# Shaping a minibinder for an Enterococcus protein

The target is a DUF5776 domain-containing protein from Enterococcus mundtii, and the sequence used here may cover just one of its domains. The binding site spans helix, strands and loops, mixing aromatic side chains with polar and charged ones.

Target sequence: AKGYLTANKVYVQQVAANIANYYTSNPGKVILKHNDYYYKDLSFTQRGEAVSKGTVAEIKGIEFTNEGVPRLKTAKGYLTANKAFVGKI

The starting binder is a helical miniprotein of 72 residues: NLEEDKKEMLKEIKDLLVAAPEPHEFEVVVEENYELFKKYPELEKELIDLLKSEGLNKIRRRFERVLNRIKQ

Here is the predicted structure of the unmutated complex.
């Protein structure tokens, strides 16, 4: 039990460090900093509509992959939550 | 001037490749710039040289692998 709790804490710390570059709560509205795609799934295996740099998107919510990676839910699918690619406005 | 604009552009591409830890984000960056590299092949080499000069060899190898896949 103690070994499992220690390993779980290390995993959570690693995810938190990786997530520092991502929005982890609904930013409300974002602008695309780079050309990208909407995706049909959380794992980003099925591309949807292309979206251009400068596009403003309304964010309906935030969902997480099984690995804990945040994704931004929109009317057109999922957008990256990576702050290098989207910016809260 | 043109040389400074080119250097800034290459730096911006490099910074995005570093900031894109997930494969699909990395691929989007490479795909976006593929048309540029087709038109100006010297920029591809200069980007590779920039990555080498900054010690970013893991990123360089990823970039080359993704770019070669896209060219097919």
């Amino acid at each position: 039990a103690k070994g499992y709790l220690t390993a779980n804490k290390v995993y959570v710390q690693q995810v938190a460090a990786n997530i520092a570059n991502y929005y982890t709560s609904n930013p409300g509205k974002v602008i695309l900093k780079h050309n990208d795609y909407y995706y049909k799934d959380l794992s980003f295996t099925q591309r949807g509509e292309a979206v251009s740099k400068g596009t403003v998107a309304e964010i309906k919510g935030i969902e997480f992959t099984n690995e804990g990676v945040p994704r931004l839910k929109t009317a057109k699918g999922y957008l990256t939550a990576n702050k290098a690619f989207v910016g809260k406005i | 001037n043109l040389e400074e604009d080119k250097k800034e552009m290459l730096k911006e591409i490099k910074d995005l490749l570093v900031a894109a830890p997930e494969p699909h984000e990395f691929e989007v960056v490479v795909e976006e710039n593929y048309e540029l590299f087709k038109k100006y092949p010297e920029l591809e080499k200069e980007l590779i040289d920039l990555l080498k000069s900054e010690g970013l060899n893991k990123i360089r190898r990823r970039f080359e692998r993704v770019l070669n896949r896209i060219k097919q």

It meets the target through its first two helices and the loop between them. All structures and outcomes here are computed from models, not measured. Every substitution is made in the binder, and each design is built on the running best and compared with it.

## 1. Position 16

Problem: True or false: changing leucine 16 to glutamine, in the first helix, weakens predicted binding.

Solution: True, it is predicted to bind less well. Both side chains rest against the target's His34, but the polar amide is probably a poorer partner for that ring than leucine's hydrocarbon. The binder's Glu32 also loses its hydrogen bond to target Asn35. Leucine stays.

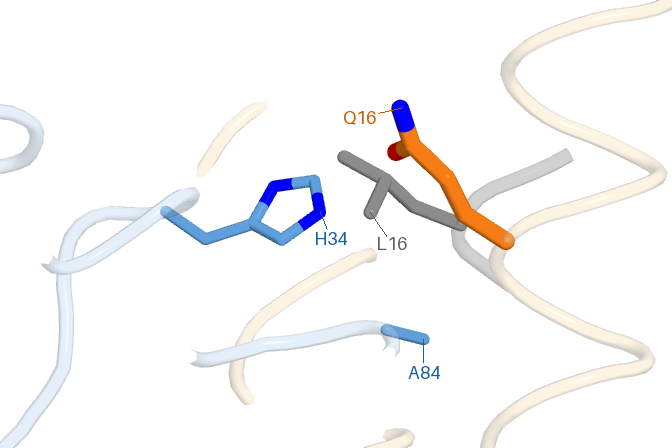
Leucine 16 to glutamine beside target His34 and Ala84, with the old side chain in gray, the new one in orange and target residues in blue. These views use one predicted model apiece and draw its polar contacts as dashes; the text goes by what most predictions agree on, which may be fewer bonds.

## 2. Position 32

Problem: Is glutamate 32 to aspartate, in the second helix, harmful or helpful?

Solution: Helpful, the prediction says. Both acids touch and hydrogen-bond to the target's His34 and Asn35, so the contacts alone don't explain the gain. A shorter side chain may give up less freedom in making the same bonds. This design becomes the running best.

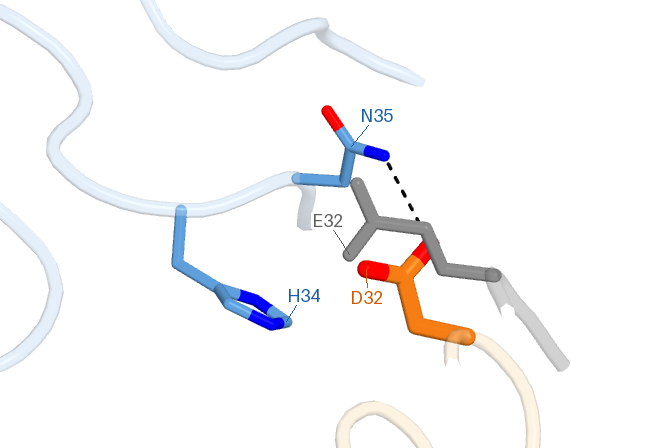
Glutamate 32 to aspartate, with target His34 and Asn35.

## 3. Positions 23 and 25

Problem: What's the verdict on proline 23 to aspartate together with glutamate 25 to tyrosine, both in the second helix?

Solution: Unfavorable: much weaker predicted binding, with no reliable placement on the target. Pro23 had rested on target Tyr11, while Glu25 hydrogen-bonded to target Thr80 and touched Phe85, though it sat near the like charge of Asp36. Losing the rigid proline or fitting in a bulky tyrosine could each be responsible. Neither is kept.

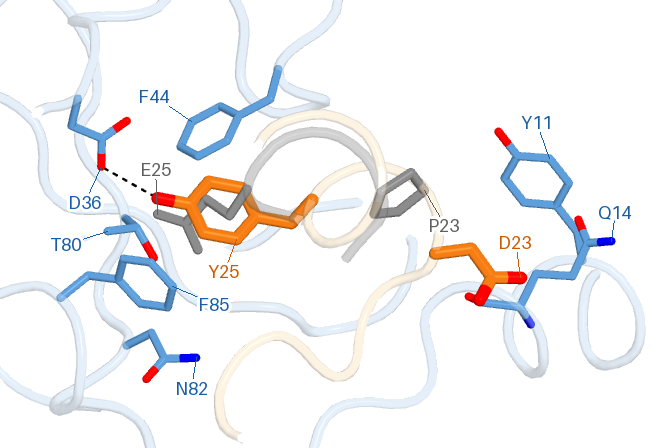
Proline 23 to aspartate and glutamate 25 to tyrosine, with target residues including Tyr11, Asp36, Thr80 and Phe85.

## 4. Position 21

Problem: Suppose proline 21 to aspartate were introduced in the loop. What would happen to binding?

Solution: It is predicted to improve. Proline simply leans on the target's Val15. Aspartate lies against target Gln14 and Asn18 and hydrogen-bonds to Asn18 and Tyr22, while the binder's Glu22 gives up its own bond to Tyr22. A carboxylate seems well suited to these amide and hydroxyl donors. Asp21 joins the running best.

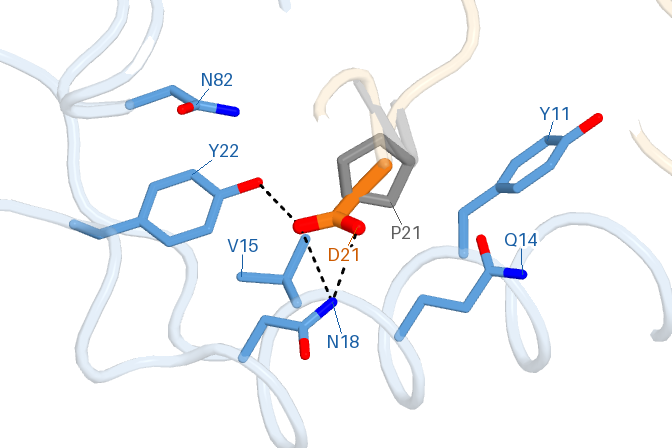
Proline 21 to aspartate, with target residues including Gln14, Val15, Asn18 and Tyr22.

## 5. Positions 20 and 28

Problem: Up, down or flat: how does alanine 20 to glutamate, with valine 28 to isoleucine, affect binding?

Solution: Sharply down in the prediction, which finds no trustworthy bound arrangement. Ala20 in the loop had touched target Phe85, and Val28 in the second helix had touched target Tyr37. A charge against a phenyl ring or extra bulk against the tyrosine might be the trouble, but the effects can't be separated. Both are dropped.

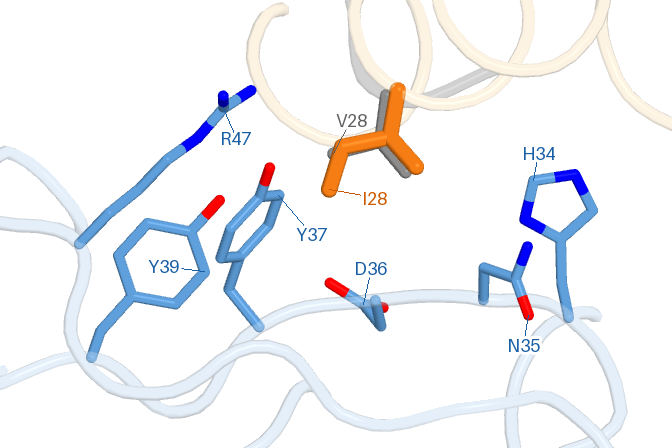
Valine 28 to isoleucine, with target residues including His34, Asp36 and Tyr37.

## 6. Positions 20 and 31

Problem: Will alanine 20 to proline, with glutamate 31 to tyrosine, let the binder engage the target more strongly?

Solution: No, it is expected to bind far less strongly, and its position on the target becomes uncertain. Proline may distort the loop where Ala20 met target Phe85. Tyrosine cannot replace the salt bridge from Glu31, in the second helix, to target Arg47. Either could matter, and the running best stands.

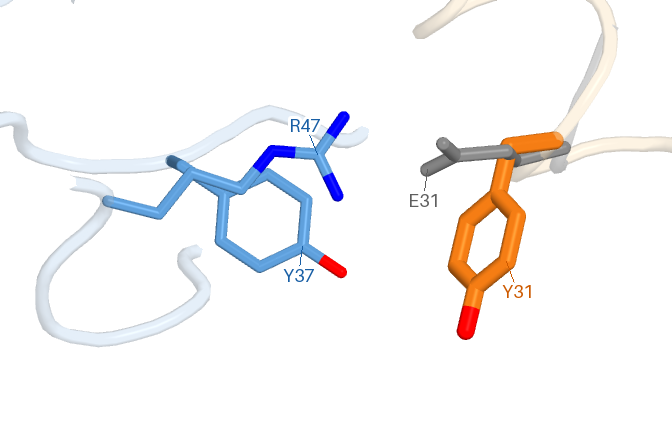
Glutamate 31 to tyrosine near target Tyr37 and Arg47, with the variant laid onto the earlier design's pose.

## 7. Position 11

Problem: True or false: changing lysine 11 to glutamate, in the first helix, weakens predicted binding.

Solution: False; it is predicted to bind about as well. Neither side chain makes lasting contact with the target, which is probably why reversing the charge matters so little. Lysine is retained.

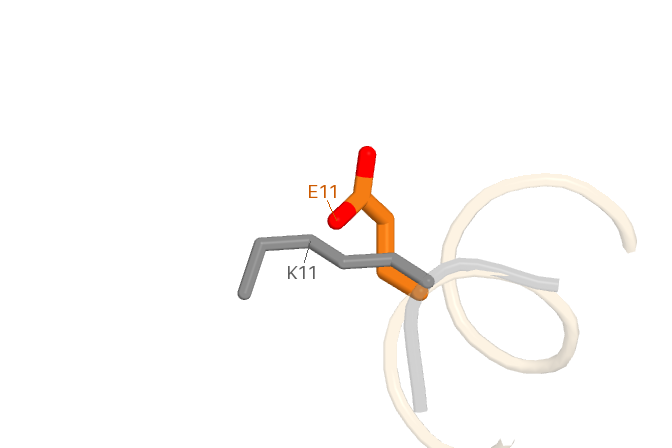
Lysine 11 to glutamate, with no target residue close enough to draw.

## 8. Position 29

Problem: Is valine 29 to leucine, in the second helix, harmful or helpful?

Solution: Harmful, according to the prediction. Valine sits against target Phe85, and leucine keeps that contact while also reaching target His34. Touching more of the target brings no benefit here, perhaps because the longer side chain crowds the rings. Valine stays.

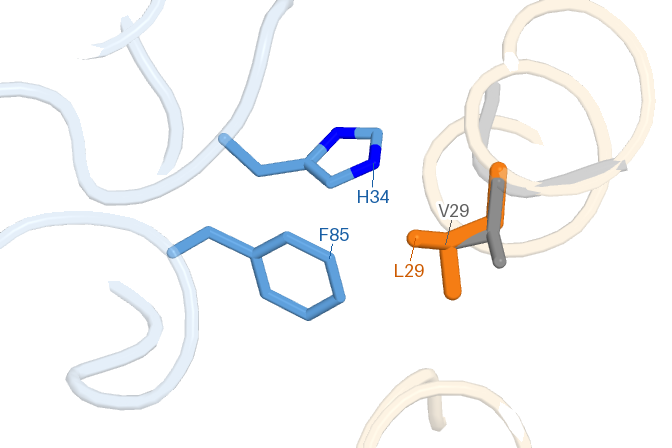
Valine 29 to leucine, with target His34 and Phe85.

## 9. Positions 16 and 21

Problem: What's the verdict on leucine 16 to glutamine combined with aspartate 21 to threonine?

Solution: Unfavorable: far weaker computed binding. Gln16 gains a hydrogen bond to target His34 but lacks leucine's contact with Phe85. Thr21 still bonds to target Tyr22 but lets go of Gln14 and Asn18. Glutamine was already a setback alone in design 1, and threonine may add to it. Neither is carried forward.

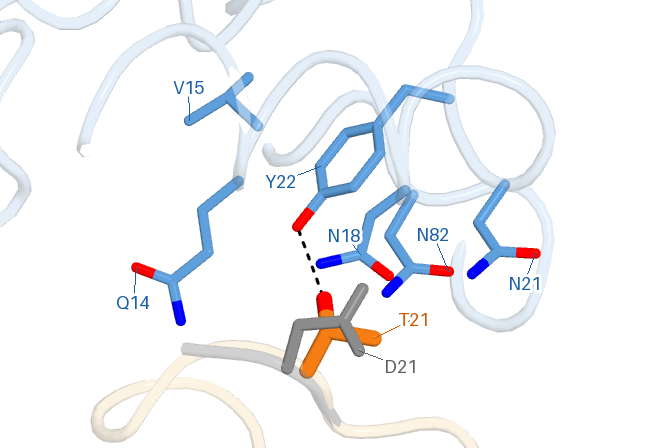
Aspartate 21 to threonine, with target residues including Gln14, Asn18 and Tyr22.

## 10. Position 62

Problem: Suppose arginine 62 to glutamine were introduced in the fourth helix. What would happen to binding?

Solution: The prediction shows little change. Neither residue holds a consistent contact with the target, so the positive charge appears to contribute little to the interface. The running best keeps arginine.

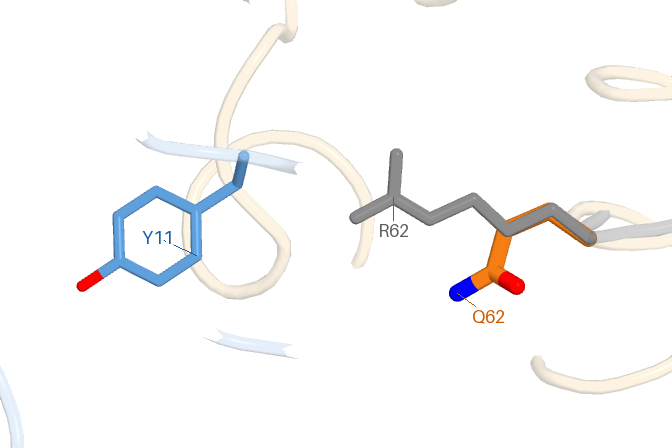
Arginine 62 to glutamine, with target Tyr11.

## 11. Positions 19 and 22

Problem: Up, down or flat: how does alanine 19 to glycine, with glutamate 22 to leucine, affect binding?

Solution: Down, by a large predicted margin. Gly19 preserves the backbone hydrogen bond to target Asn82, though glycine may loosen the end of the first helix. In the loop, Leu22 touches target Val69 in place of Val15 and forfeits glutamate's salt bridge to Arg71. The lost charge pair is a plausible cause, but this design doesn't isolate it. Both substitutions are discarded.

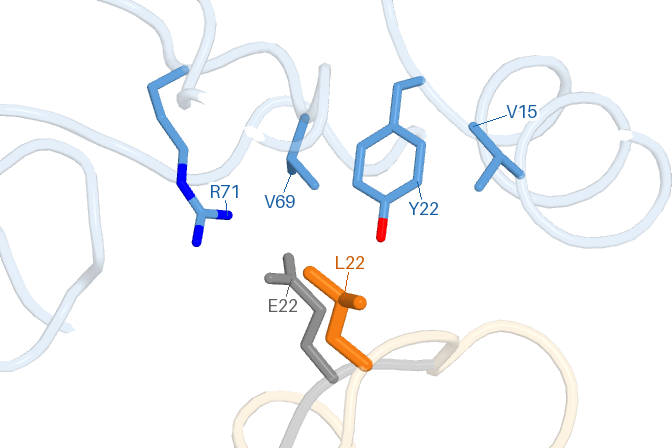
Glutamate 22 to leucine, with target Val15, Tyr22, Val69 and Arg71.

## 12. Position 21

Problem: Will aspartate 21 to valine let the binder engage the target more strongly?

Solution: No, less strongly, as modelled. Valine nestles against the target's Asn18, Asn21 and Tyr22, but its side chain cannot form aspartate's hydrogen bonds to Asn18 and Tyr22. Nonpolar contact seems a poor trade on this polar patch. Aspartate stays.

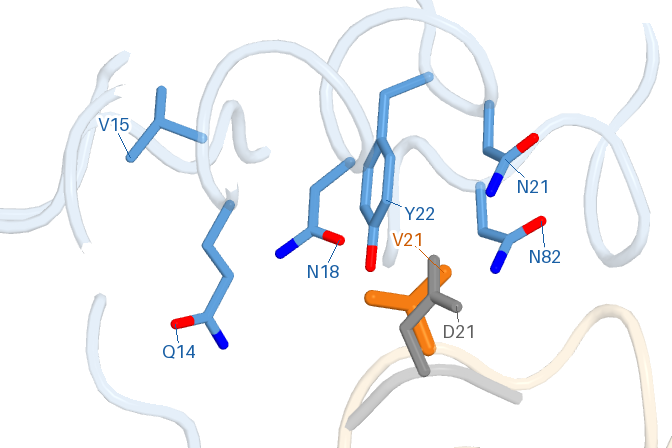
Aspartate 21 to valine, with target residues including Asn18, Asn21 and Tyr22.

## 13. Position 28

Problem: True or false: changing valine 28 to phenylalanine, in the second helix, weakens predicted binding.

Solution: True, and the predicted loss is large. Valine touches target Tyr37, while phenylalanine also presses against His34 and the charged Asp36. Elsewhere, the binder's Glu22 slips off target Val15. The ring is probably too big for this spot, so valine remains.

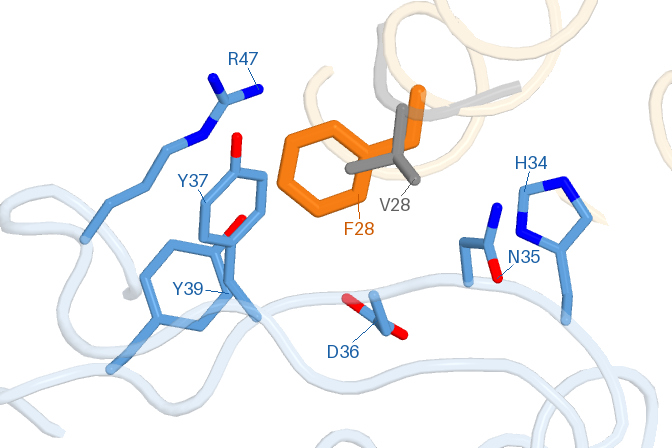
Valine 28 to phenylalanine, with target residues including His34, Asp36 and Tyr37.

## 14. Position 22

Problem: Is glutamate 22 to asparagine, in the loop, harmful or helpful?

Solution: Very harmful, in the prediction. Glutamate lies against target Val15 and forms a salt bridge with Arg71, whereas the shorter, neutral asparagine only grazes Arg71 and Phe44. Nearby, the binder's Pro23 leaves target Tyr11 and its Glu25 edges toward the like-charged target Asp36. Together with design 11, this suggests that the salt bridge anchors the loop. Glutamate is kept.

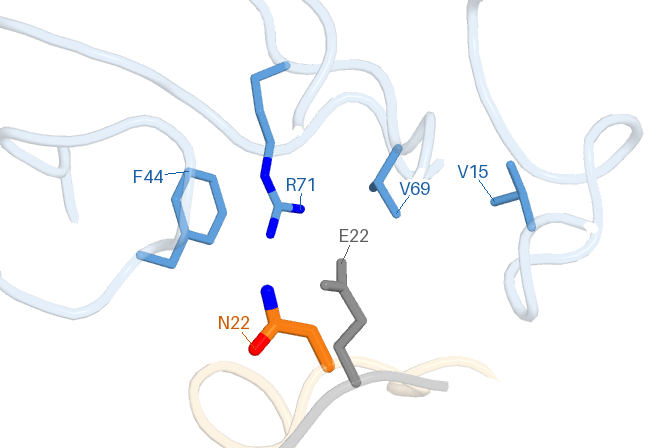
Glutamate 22 to asparagine, with target Val15, Phe44, Val69 and Arg71.

## 15. Position 21

Problem: What's the verdict on aspartate 21 to glutamine?

Solution: Unfavorable: weaker predicted binding. Like valine, glutamine touches the target's Asn18, Asn21 and Tyr22 without reproducing aspartate's hydrogen bonds. Polarity alone seems insufficient, and aspartate's short reach and charge may be what suit this patch. The running best is unchanged.

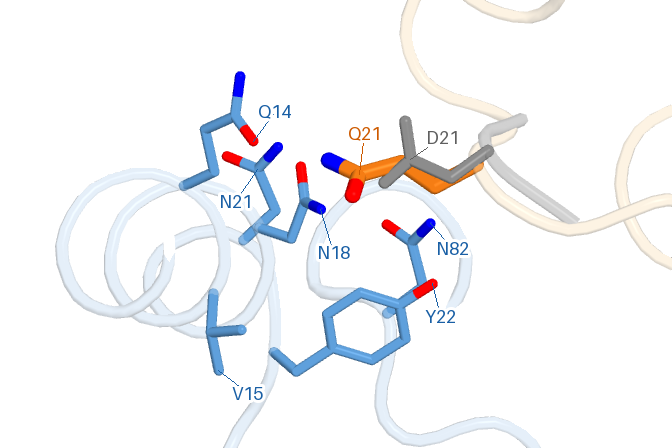
Aspartate 21 to glutamine, with target residues including Gln14, Asn18, Asn21 and Tyr22.

## 16. Position 25

Problem: Suppose glutamate 25 to leucine were introduced in the second helix. What would happen to binding?

Solution: Predicted binding would hardly move. Glutamate hydrogen-bonds to target Thr80 and Asn82 and touches Phe85, while leucine lies against the same residues without the bonds. Nonpolar contact may make up the difference, as may a regained hydrogen bond from the binder's Glu22 to target Tyr22. With no clear gain, glutamate stays.

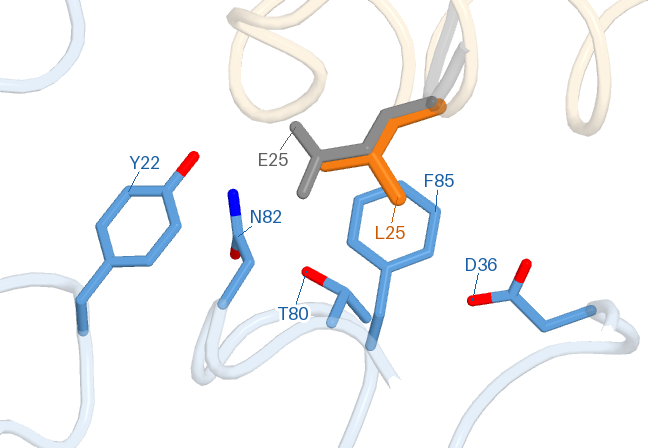
Glutamate 25 to leucine, with target residues including Thr80, Asn82 and Phe85.

## 17. Positions 32 and 33

Problem: Up, down or flat: how does aspartate 32 to serine, with asparagine 33 to alanine, affect binding?

Solution: Up, the prediction says. Ser32 keeps the hydrogen bond to target His34 but sheds aspartate's other contacts with His34 and Asn35. Position 33 has no lasting target contact either way, though alanine may steady the second helix. In the first helix, Glu12 gains a salt bridge to target Lys53, and Leu16 reaches target Ala84. Neither substitution can be credited alone, and both enter the running best.

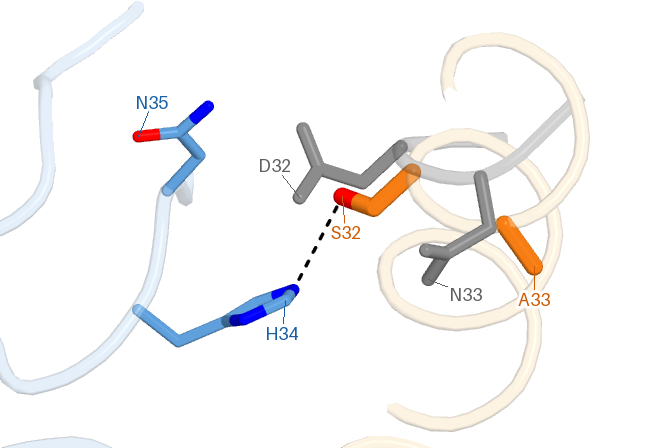
Aspartate 32 to serine and asparagine 33 to alanine, with target His34 and Asn35.

## The resulting binder

Design 17 is the best overall, with a confidently modelled interface and far better predicted binding than the start. It carries proline 21 to aspartate, glutamate 32 to serine (by way of aspartate) and asparagine 33 to alanine.

Final sequence: NLEEDKKEMLKEIKDLLVAADEPHEFEVVVESAYELFKKYPELEKELIDLLKSEGLNKIRRRFERVLNRIKQ

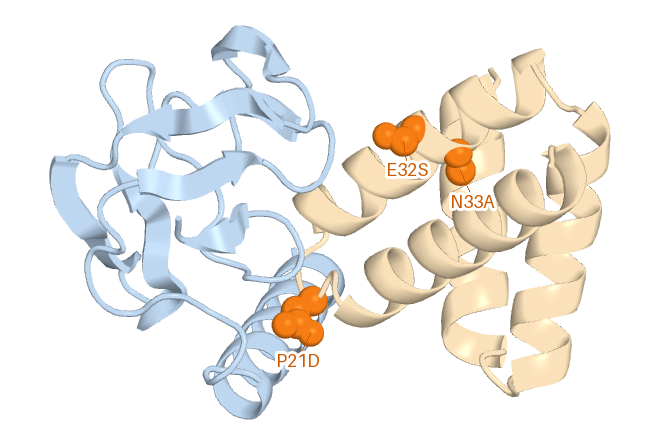
The whole final complex, with the target in pale blue, the binder in pale orange and the side chains that differ from the start as orange spheres.

## What this target wants

The predictions favor a pair of acidic residues in the binder's loop: Asp21 to hydrogen-bond with target Asn18 and Tyr22, and Glu22 to pair with target Arg71. Every alternative tried at these positions fares worse.

Against the target's rings, they favor nonpolar side chains of the right size: Leu16 on His34 and Phe85, Val28 on Tyr37, and Val29 on Phe85. Glutamine at 16, phenylalanine at 28 and leucine at 29 are best avoided. Position 32 appears to prefer a short side chain that can hydrogen-bond to target His34, with serine alongside Ala33 the best combination seen.

Ala19, Ala20, Pro23 and Glu31 also contact the target and are sensible to keep, although they change only in paired substitutions and their individual worth is unresolved. Position 25 accepts glutamate or leucine, and the substitutions at 11 and 62 make little predicted difference.